Designing a minibinder against epoxide hydrolase EphG

The target is epoxide hydrolase EphG from Nocardioides.

Target sequence: MTEPLAVVRAFLQHLSADETDQAVALLAPDVVWRNTGLPTVRGEKVADALQMLTRRGVGVGVELHHAAADGSTVLTDRHDTLTFKAYGSRFHVDGTFEVRDGLITLWDDRYSWGAASVASVVGLLRLLRRTR
Starting binder sequence: SAELFERLERLMAAAATVDPEDEEAMEAFMDDMESFIDDVENEEDESDEDDEEEEEIRARVALQFPGFFPKLLSYVFYKVLRQ

The predicted pose of the binder on its target:
Amino acid sequence: MTEPLAVVRAFLQHLSADETDQAVALLAPDVVWRNTGLPTVRGEKVADALQMLTRRGVGVGVELHHAAADGSTVLTDRHDTLTFKAYGSRFHVDGTFEVRDGLITLWDDRYSWGAASVASVVGLLRLLRRTR
Amino acid sequence: SAELFERLERLMAAAATVDPEDEEAMEAFMDDMESFIDDVENEEDESDEDDEEEEEIRARVALQFPGFFPKLLSYVFYKVLRQ
Repeated sequence: MTEPLAVVRAFLQHLSADETDQAVALLAPDVVWRNTGLPTVRGEKVADALQMLTRRGVGVGVELHHAAADGSTVLTDRHDTLTFKAYGSRFHVDGTFEVRDGLITLWDDRYSWGAASVASVVGLLRLLRRTR
Repeated sequence: SAELFERLERLMAAAATVDPEDEEAMEAFMDDMESFIDDVENEEDESDEDDEEEEEIRARVALQFPGFFPKLLSYVFYKVLRQ
């Protein structure tokens, strides 16, 4: 599985199936994981972070709307749902991946915590007003 | 249900202020969040009609709690970066 688009689809599919070891097998030794507003994680620490999230009971669901390759670059338009027990948060993600020799070298997820936070804060403020 | 709302407010405040580099504080926060989620799930079958609708809205807001995952991800990322 060396085609960039196929590699990224498989990676996301493994993550959403809770197949963390198989997802990690698609990461390059020098992988870079970027997330908007969070520290960048590199190399073997990416696998460590994914495995720690799984052990702590964090799951992810992926709704892949579009994916397209431009050479070794793959662009995705998706919604991810992060879960912890019954609690879940669904948000839009624009992802950029680089693939080299069938392995992901860049995993750059971009999303807006601000927009999701604003909507949730507005809803909470409405509930708070009702309890006065 | 007023008790659940007060707990949600405390969890929201904790999420905003907890230091993701403080393992003891983060693990306590995670345990509190887990307990709250369990209690919300157990309370969704109790009824007082006005309070029930309000509780359902509160429960859904709690299930969409906006600060939890960014803080949890920060905690995990800082923990692996320290290794």

Nothing here was measured in a laboratory: the structures are computed, and each mutation's effect was judged by how favorably a structure prediction model rated the interface.

1. The first round combined F to W at position 5 with F to Y at position 77, both on the binder. Together they were predicted to be badly damaging, and the starting design remained the running best. F5, in helix 1, had touched target L128, while F77, in helix 3, had sat among target W33, L38, P39, V41 and A49. The model could no longer place the mutant dependably, so its new contacts cannot be read. Tyrosine's hydroxyl may have suited that largely greasy pocket poorly, but the pair was never separated.

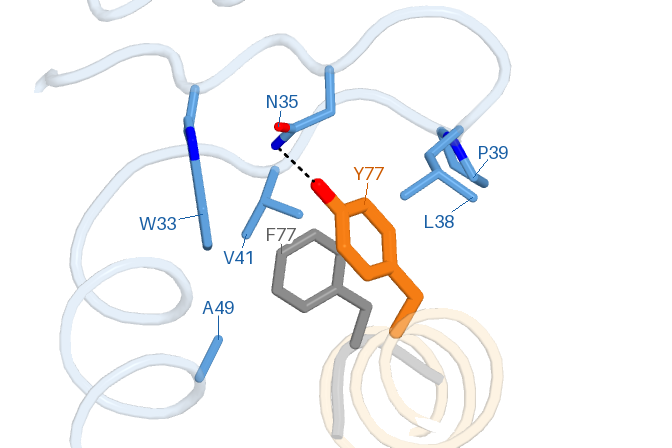
Binder F77 (gray) and its replacement Y77 (orange), with target residues W33, L38, P39, V41 and A49 in blue. Dashes in these pictures mark polar contacts in a single prediction; the text follows the consensus of the predictions, so the two can differ.

2. F to M at position 77 was then tried alone. Computed binding stayed about level, so the mutation was not carried forward. M77 still touched target W33, P39 and V41 but no longer L38 or A49, and nearby binder V80 gained a contact with V41. Methionine is also large and nonpolar, which probably explains why the pocket accepted it.

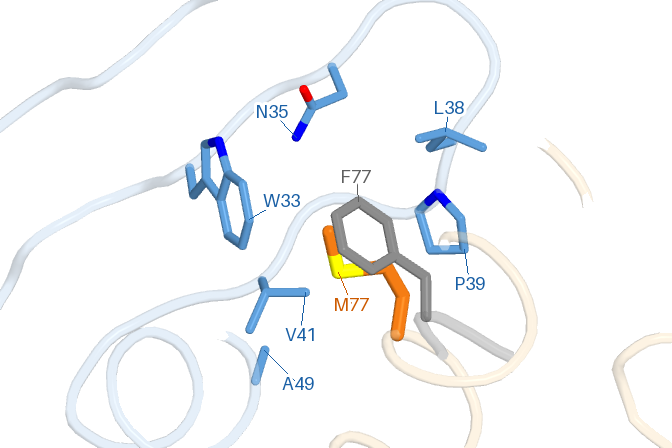
F to M at position 77, shown with target residues W33, L38, P39, V41 and A49.

3. Three binder mutations came next: E to K at position 34, L to E at position 63 and F to Y at position 69. The set was expected to hurt binding severely, and the running best stood. E34, in helix 2, had paired its negative charge with target K85; lysine there would set two positive charges near each other, a likely source of trouble. L63 had made only slight contact with Y87 and G88, whereas F69 had been buried against L82, T83, F84, Y87, G88 and S89. With no reliable pose, the harm cannot be divided among the three.

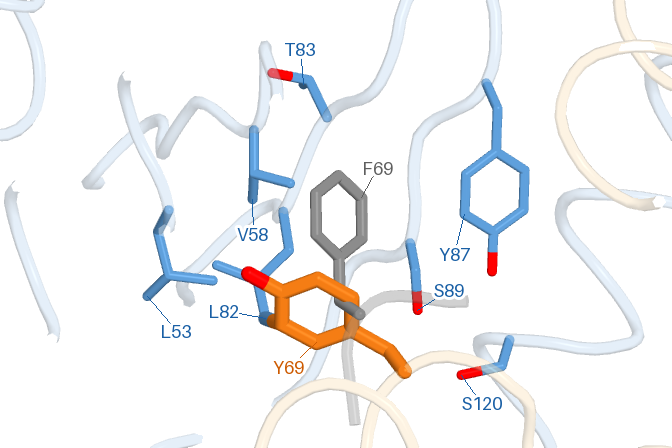
F to Y at position 69, with target residues L82, T83, Y87 and S89 among those drawn.

4. E to D at position 41, late in binder helix 2, was predicted to be tolerated, with no real change in binding, and it was not kept. E41 had rested on target A86; the shorter aspartate only grazed it. Both side chains carry a negative charge, and the contact was small to begin with, so little seems to have been at stake.

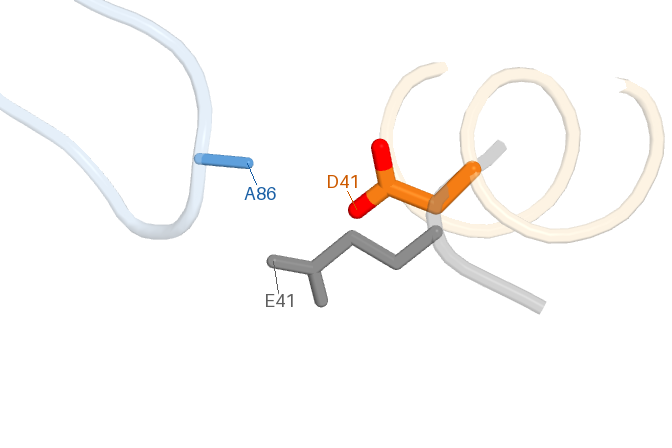
E to D at position 41, beside target residue A86.

5. This round joined L to V at position 72, F to M at position 77 and Y to T at position 78, all in binder helix 3. The trio was predicted to bind better, and all three mutations entered the running best. V72 touched target V58 and L53 only lightly, where L72 had sat firmly on V58. M77 kept W33, L38 and V41, and T78 gave up the tyrosine's contact with P39. Since M77 alone had made no clear difference, the gain seems to have needed at least one of the other two. Fewer contacts accompanied a better prediction, and the contacts do not say why.

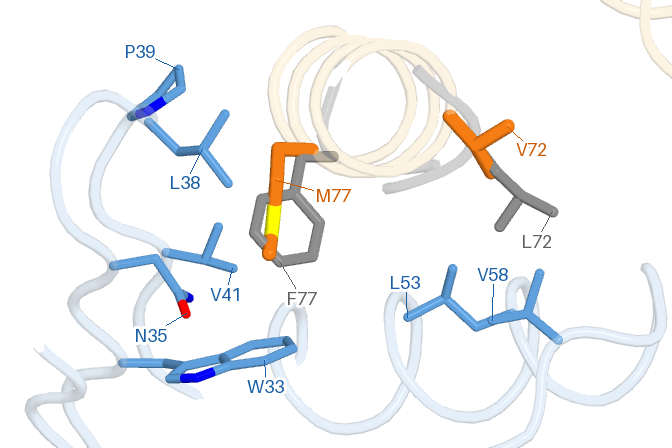
F to M at position 77 and L to V at position 72, with target residues W33, L38, V41, L53 and V58.

6. Onto that design went I to A at position 37, P to M at position 70 and V to W at position 72. Computed binding went down, and the running best was unchanged. I37, in helix 2, had covered target F84, K85, A86, Y87 and L127; the small alanine reached only Y87. M70 exchanged W113 for L38 and Y111, while W72 gained firm contacts with L53, R56 and V58. The binder also shifted its pose, and F68 lost F84. Lost nonpolar surface at position 37 is a plausible contributor, though the three were not tested apart.

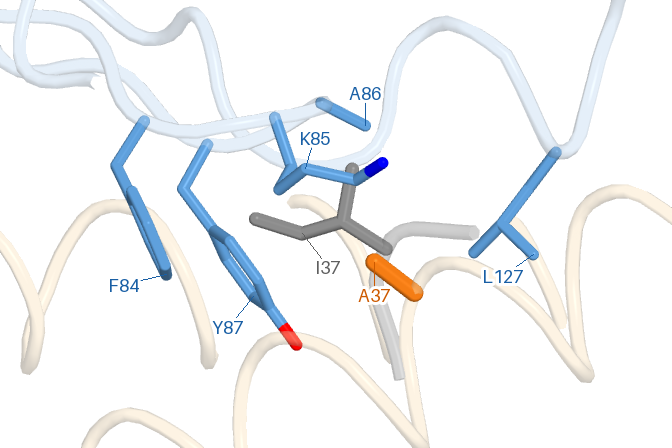
I to A at position 37, with target residues F84, K85, A86, Y87 and L127.

7. E to Y at position 34, F to K at position 36 and I to W at position 57 were introduced together. They were predicted to be strongly damaging and were dropped. In the running best, E34 formed a salt bridge with target R56 and lay against F84 and K85; F36 brushed L128, and I57 had no lasting contact with the target. Tyrosine cannot supply glutamate's negative charge, which may have mattered beside R56 and K85. The model's placement was too uncertain to show more.

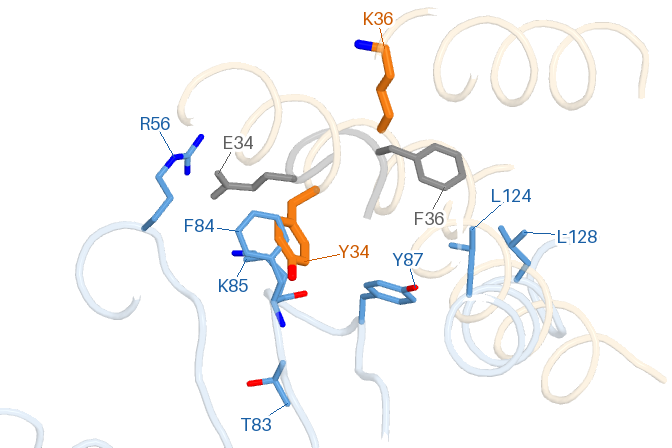
E to Y at position 34 and F to K at position 36, the variant laid onto the earlier design's pose, with target residues R56, F84, K85 and L128 among those drawn.

8. I to L at position 37 left computed binding essentially where it was, and isoleucine stayed in the running best. L37 held on to target F84, K85 and Y87 but lost A86 and L127, and neighboring binder E41 lost its touch on A86. The two side chains are alike in size and greasiness, which fits the small effect.

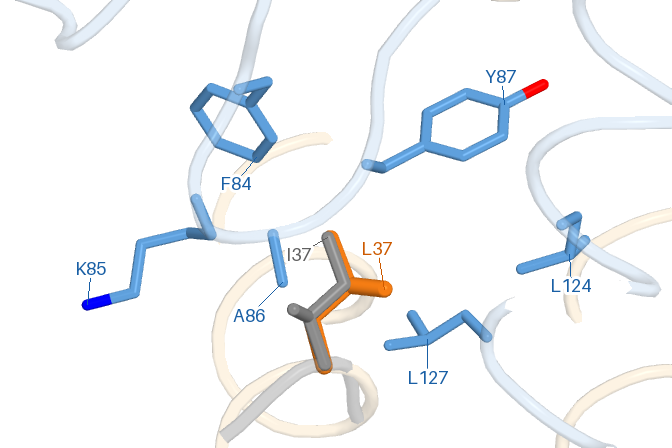
I to L at position 37, with target residues F84, K85, A86, Y87 and L127.

9. S to E at position 1, E to Q at position 27 and I to V at position 57 formed the next set. It was predicted to bind far worse, so none was retained. S1 and I57 had no steady contact with the target, but E27, in helix 2, made a salt bridge with target R56. Glutamine is uncharged and cannot replace that bridge, a reasonable suspect, though no variant isolated it and the new pose was unreliable.

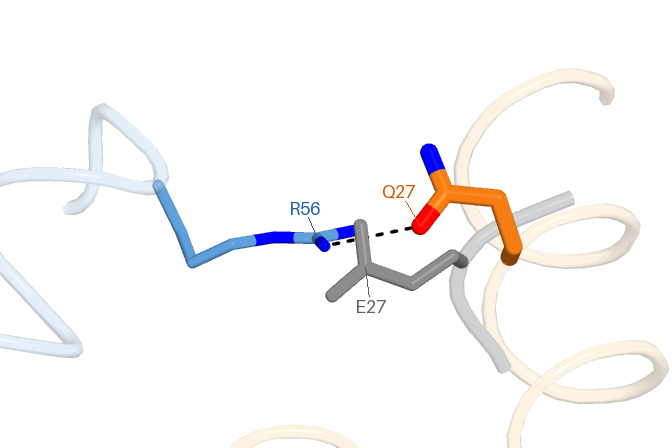
E to Q at position 27, facing target residue R56.

10. F to L at position 36 was paired with F to I at position 69. The pair was expected to hurt binding greatly, and the running best held. L36 lost a faint touch on target L128. I69 kept L82 and S89 and gained F91 and a backbone hydrogen bond to S120, but lost T83, F84, Y87 and G88. Elsewhere L73 came away from L38 and L53, and M77 from V41. Isoleucine lacks phenylalanine's broad aromatic ring, which may be why it covered this surface less well.

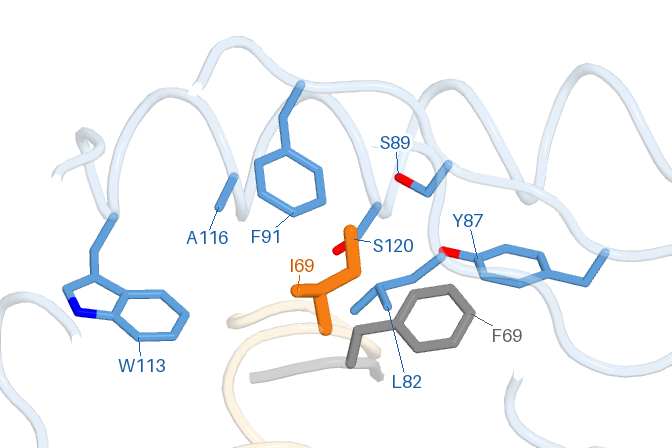
F to I at position 69, with target residues L82, Y87, S89, F91 and S120 among those drawn.

11. Three helix 3 positions changed at once: F to M at 69, L to I at 73 and V to L at 80. Together they were predicted to be severely damaging, and all were discarded. F69 had spanned target L82 through F84 and Y87 through S89; L73 had touched L38 and L53; V80 had met V41, D48, A49 and M52. Every replacement was nonpolar, so lost greasiness is not an obvious cause. Shape may matter here, but the pose was too doubtful to test that idea.

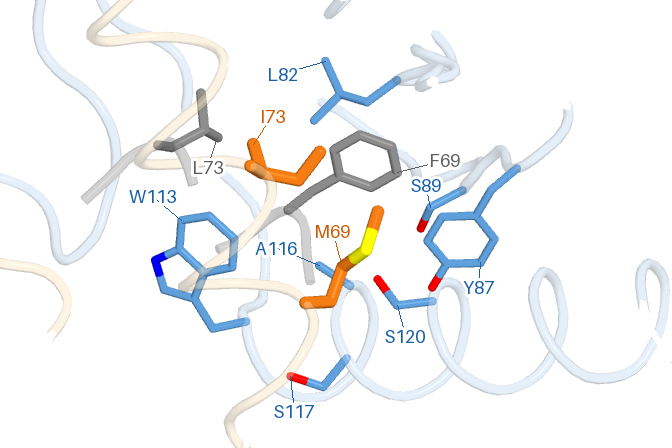
F to M at position 69 and L to I at position 73, the variant laid onto the earlier design's pose, with target residues L82, Y87, S89 and W113 among those drawn.

12. M to I at position 30 and L to N at position 81 were tried as a pair. They were predicted to be advantageous, and both joined the running best. I30, in helix 2, kept target R56 and added F84. N81, near the end of helix 3, traded L81's contact with P39 for a side-chain hydrogen bond to the backbone of T40, while its own backbone bonded to K45. A polar side chain able to hydrogen-bond plausibly suits that spot, but the two mutations share the credit.

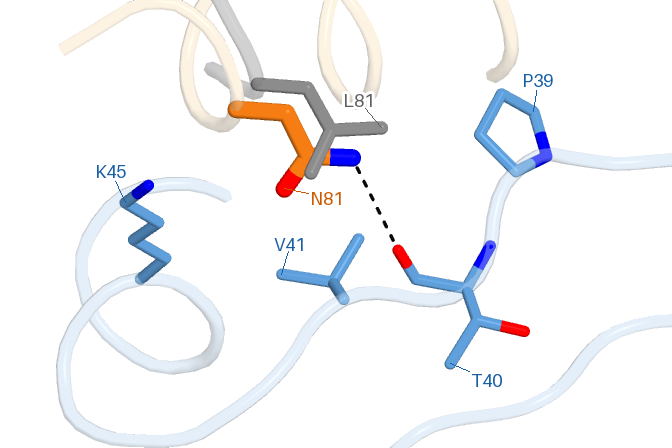
L to N at position 81, with target residues P39, T40, V41 and K45.

13. I to A at position 37, P to R at position 66 and K to E at position 79 followed. The combination was predicted to bind much worse and was rejected. I37 had covered target F84, K85, A86 and Y87, P66 had only skimmed S117, and K79 had lain against M52. Alanine again offered far less nonpolar surface at position 37, a likely cost, but two charge changes came with it and no dependable pose emerged.

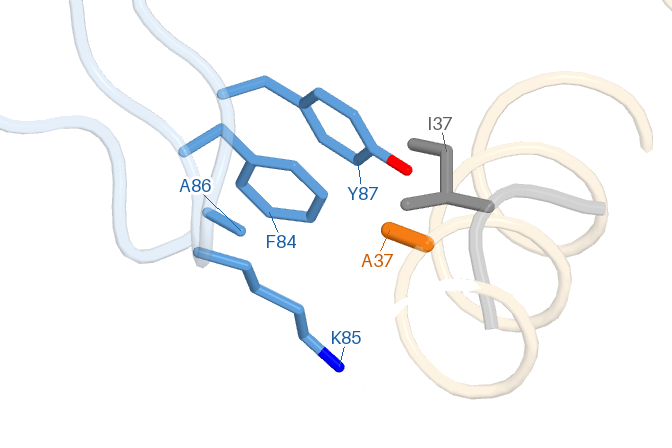
I to A at position 37, with target residues F84, K85, A86 and Y87.

14. I to Y at position 37, made alone, was predicted to bind worse, and isoleucine remained. Y37 still met target F84, K85 and Y87, losing only A86. Around it, however, binder M33 lost F84, E34 lost its salt bridge with K85, and F68 lost Y87. Tyrosine's extra bulk may have disturbed these neighbors.

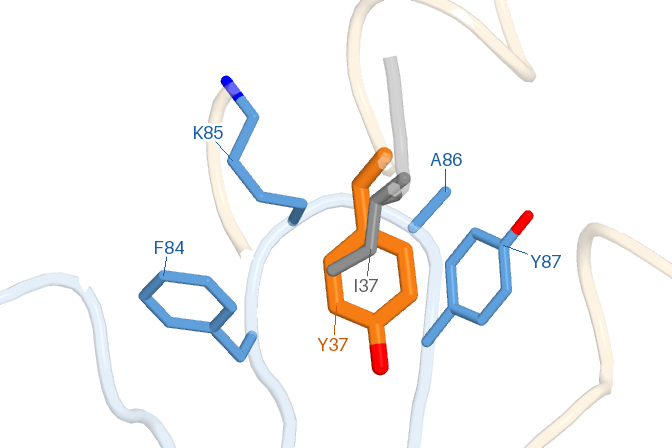
I to Y at position 37, with target residues F84, K85, A86 and Y87.

15. F to L at position 69, again a single mutation, lowered computed binding and was not adopted. F69 had reached target V58, L82, T83, F84, Y87, G88 and S89; L69 kept L82 alone. The pose shifted, bringing a salt bridge from E44 to R130 and new contacts from V61 and A62 to Y87, while F5, L8 and I30 each lost one. Leucine, smaller and without a ring, probably could not fill the same space.

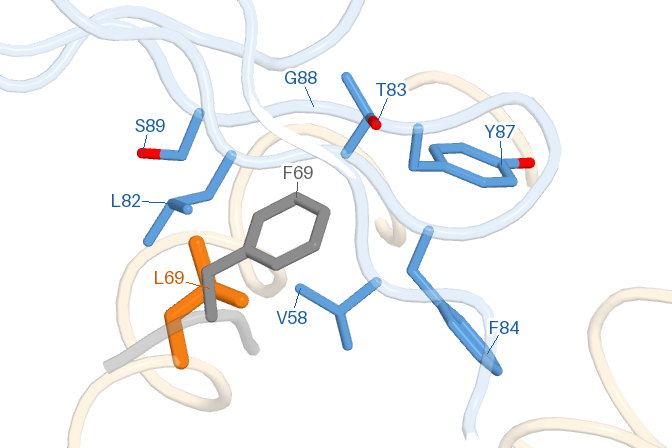
F to L at position 69, with target residues V58, L82, T83, F84, Y87, G88 and S89.

16. P to K at position 70, in helix 3, was predicted to help, and K70 was added to the running best. It stayed against target W113, as proline had. The pose shifted as well: V61 and A62 reached Y87 and F65 reached F84, while F5, L8 and M33 lost contacts. Lysine's long chain can lie on an aromatic ring while its charge stays in water, which may suit this place, though the wider shift could equally account for the gain.

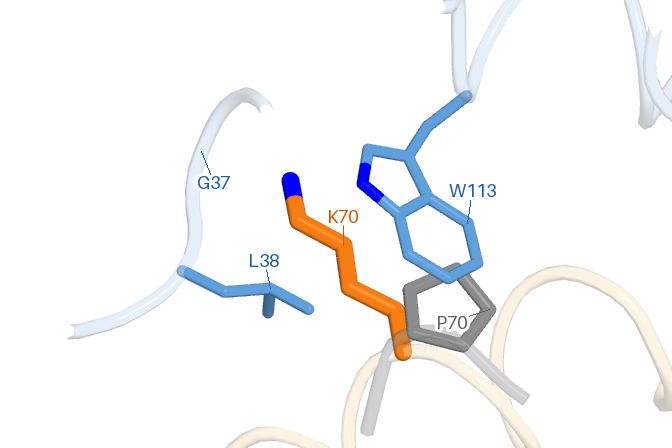
P to K at position 70, with target residues G37, L38 and W113.

17. The last round put I to L at position 37 together with R to L at position 58 and L to F at position 73. Binding was predicted to be worse, and the running best kept its original residues. L37 held the same contacts as I37, with target F84, K85 and Y87, and position 58 only skimmed Y87 before and after. F73 kept L38 and L53 and even added W33 and L82. These contacts do not explain the loss; crowding by the larger ring is one possibility.

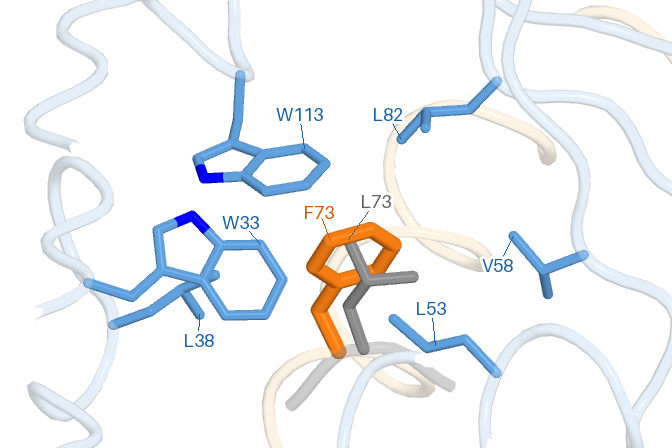
L to F at position 73, with target residues W33, L38, L53 and L82 among those drawn.

The best design was therefore the one reached in round 16, carrying I30, K70, V72, M77, T78 and N81. It was predicted to bind much better than the starting design.

Final binder sequence: SAELFERLERLMAAAATVDPEDEEAMEAFIDDMESFIDDVENEEDESDEDDEEEEEIRARVALQFPGFFKKVLSYVMTKVNRQ

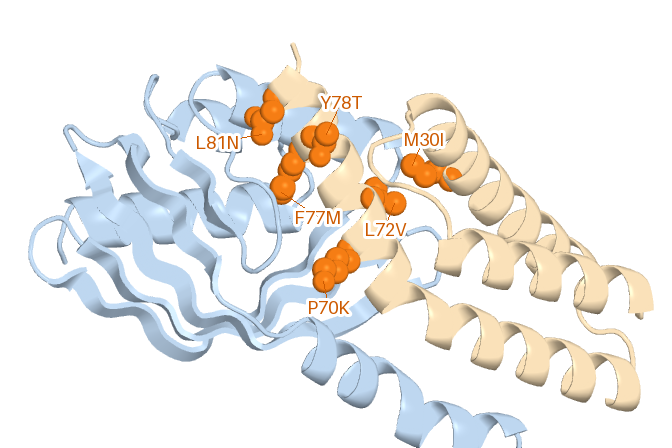
The whole final complex, with the target in pale blue, the binder in pale orange and the side chains that differ from the start as orange spheres.

What this target wants from a binder

The predictions favor a helix 3 with a nonpolar face. Position 69 carries much of it and wants phenylalanine, which spans target residues from V58 to W113: leucine alone was worse, and tyrosine, isoleucine and methionine all appeared in sets that failed. Position 77 accepts phenylalanine or methionine in the pocket around W33, L38 and V41; tyrosine there is suspect, though tested only in a pair. Leucine at position 73 is the safe choice, since isoleucine and phenylalanine both came in losing sets.

On helix 2, position 37 wants a medium-sized nonpolar side chain against F84, K85 and Y87. Isoleucine and leucine scored alike in the one direct comparison, tyrosine was worse, and alanine failed twice in company. Acidic residues at 27, 31 and 38 suit the target's positive R56 and K85, and glutamate at 34 also belongs beside them. Removing or reversing charge at 27 or 34 is best avoided, although those changes were never tested alone.

Toward the rim, lysine at 70 beside W113 was favored over proline, and asparagine at 81 gained a hydrogen bond to T40 in a winning pair with I30. Valine at 72 and threonine at 78 belong to a winning set, but their separate worth is unknown. Position 41 appears forgiving. Above all, more contacts did not always mean a better prediction, so each change is best judged by its effect on the whole interface.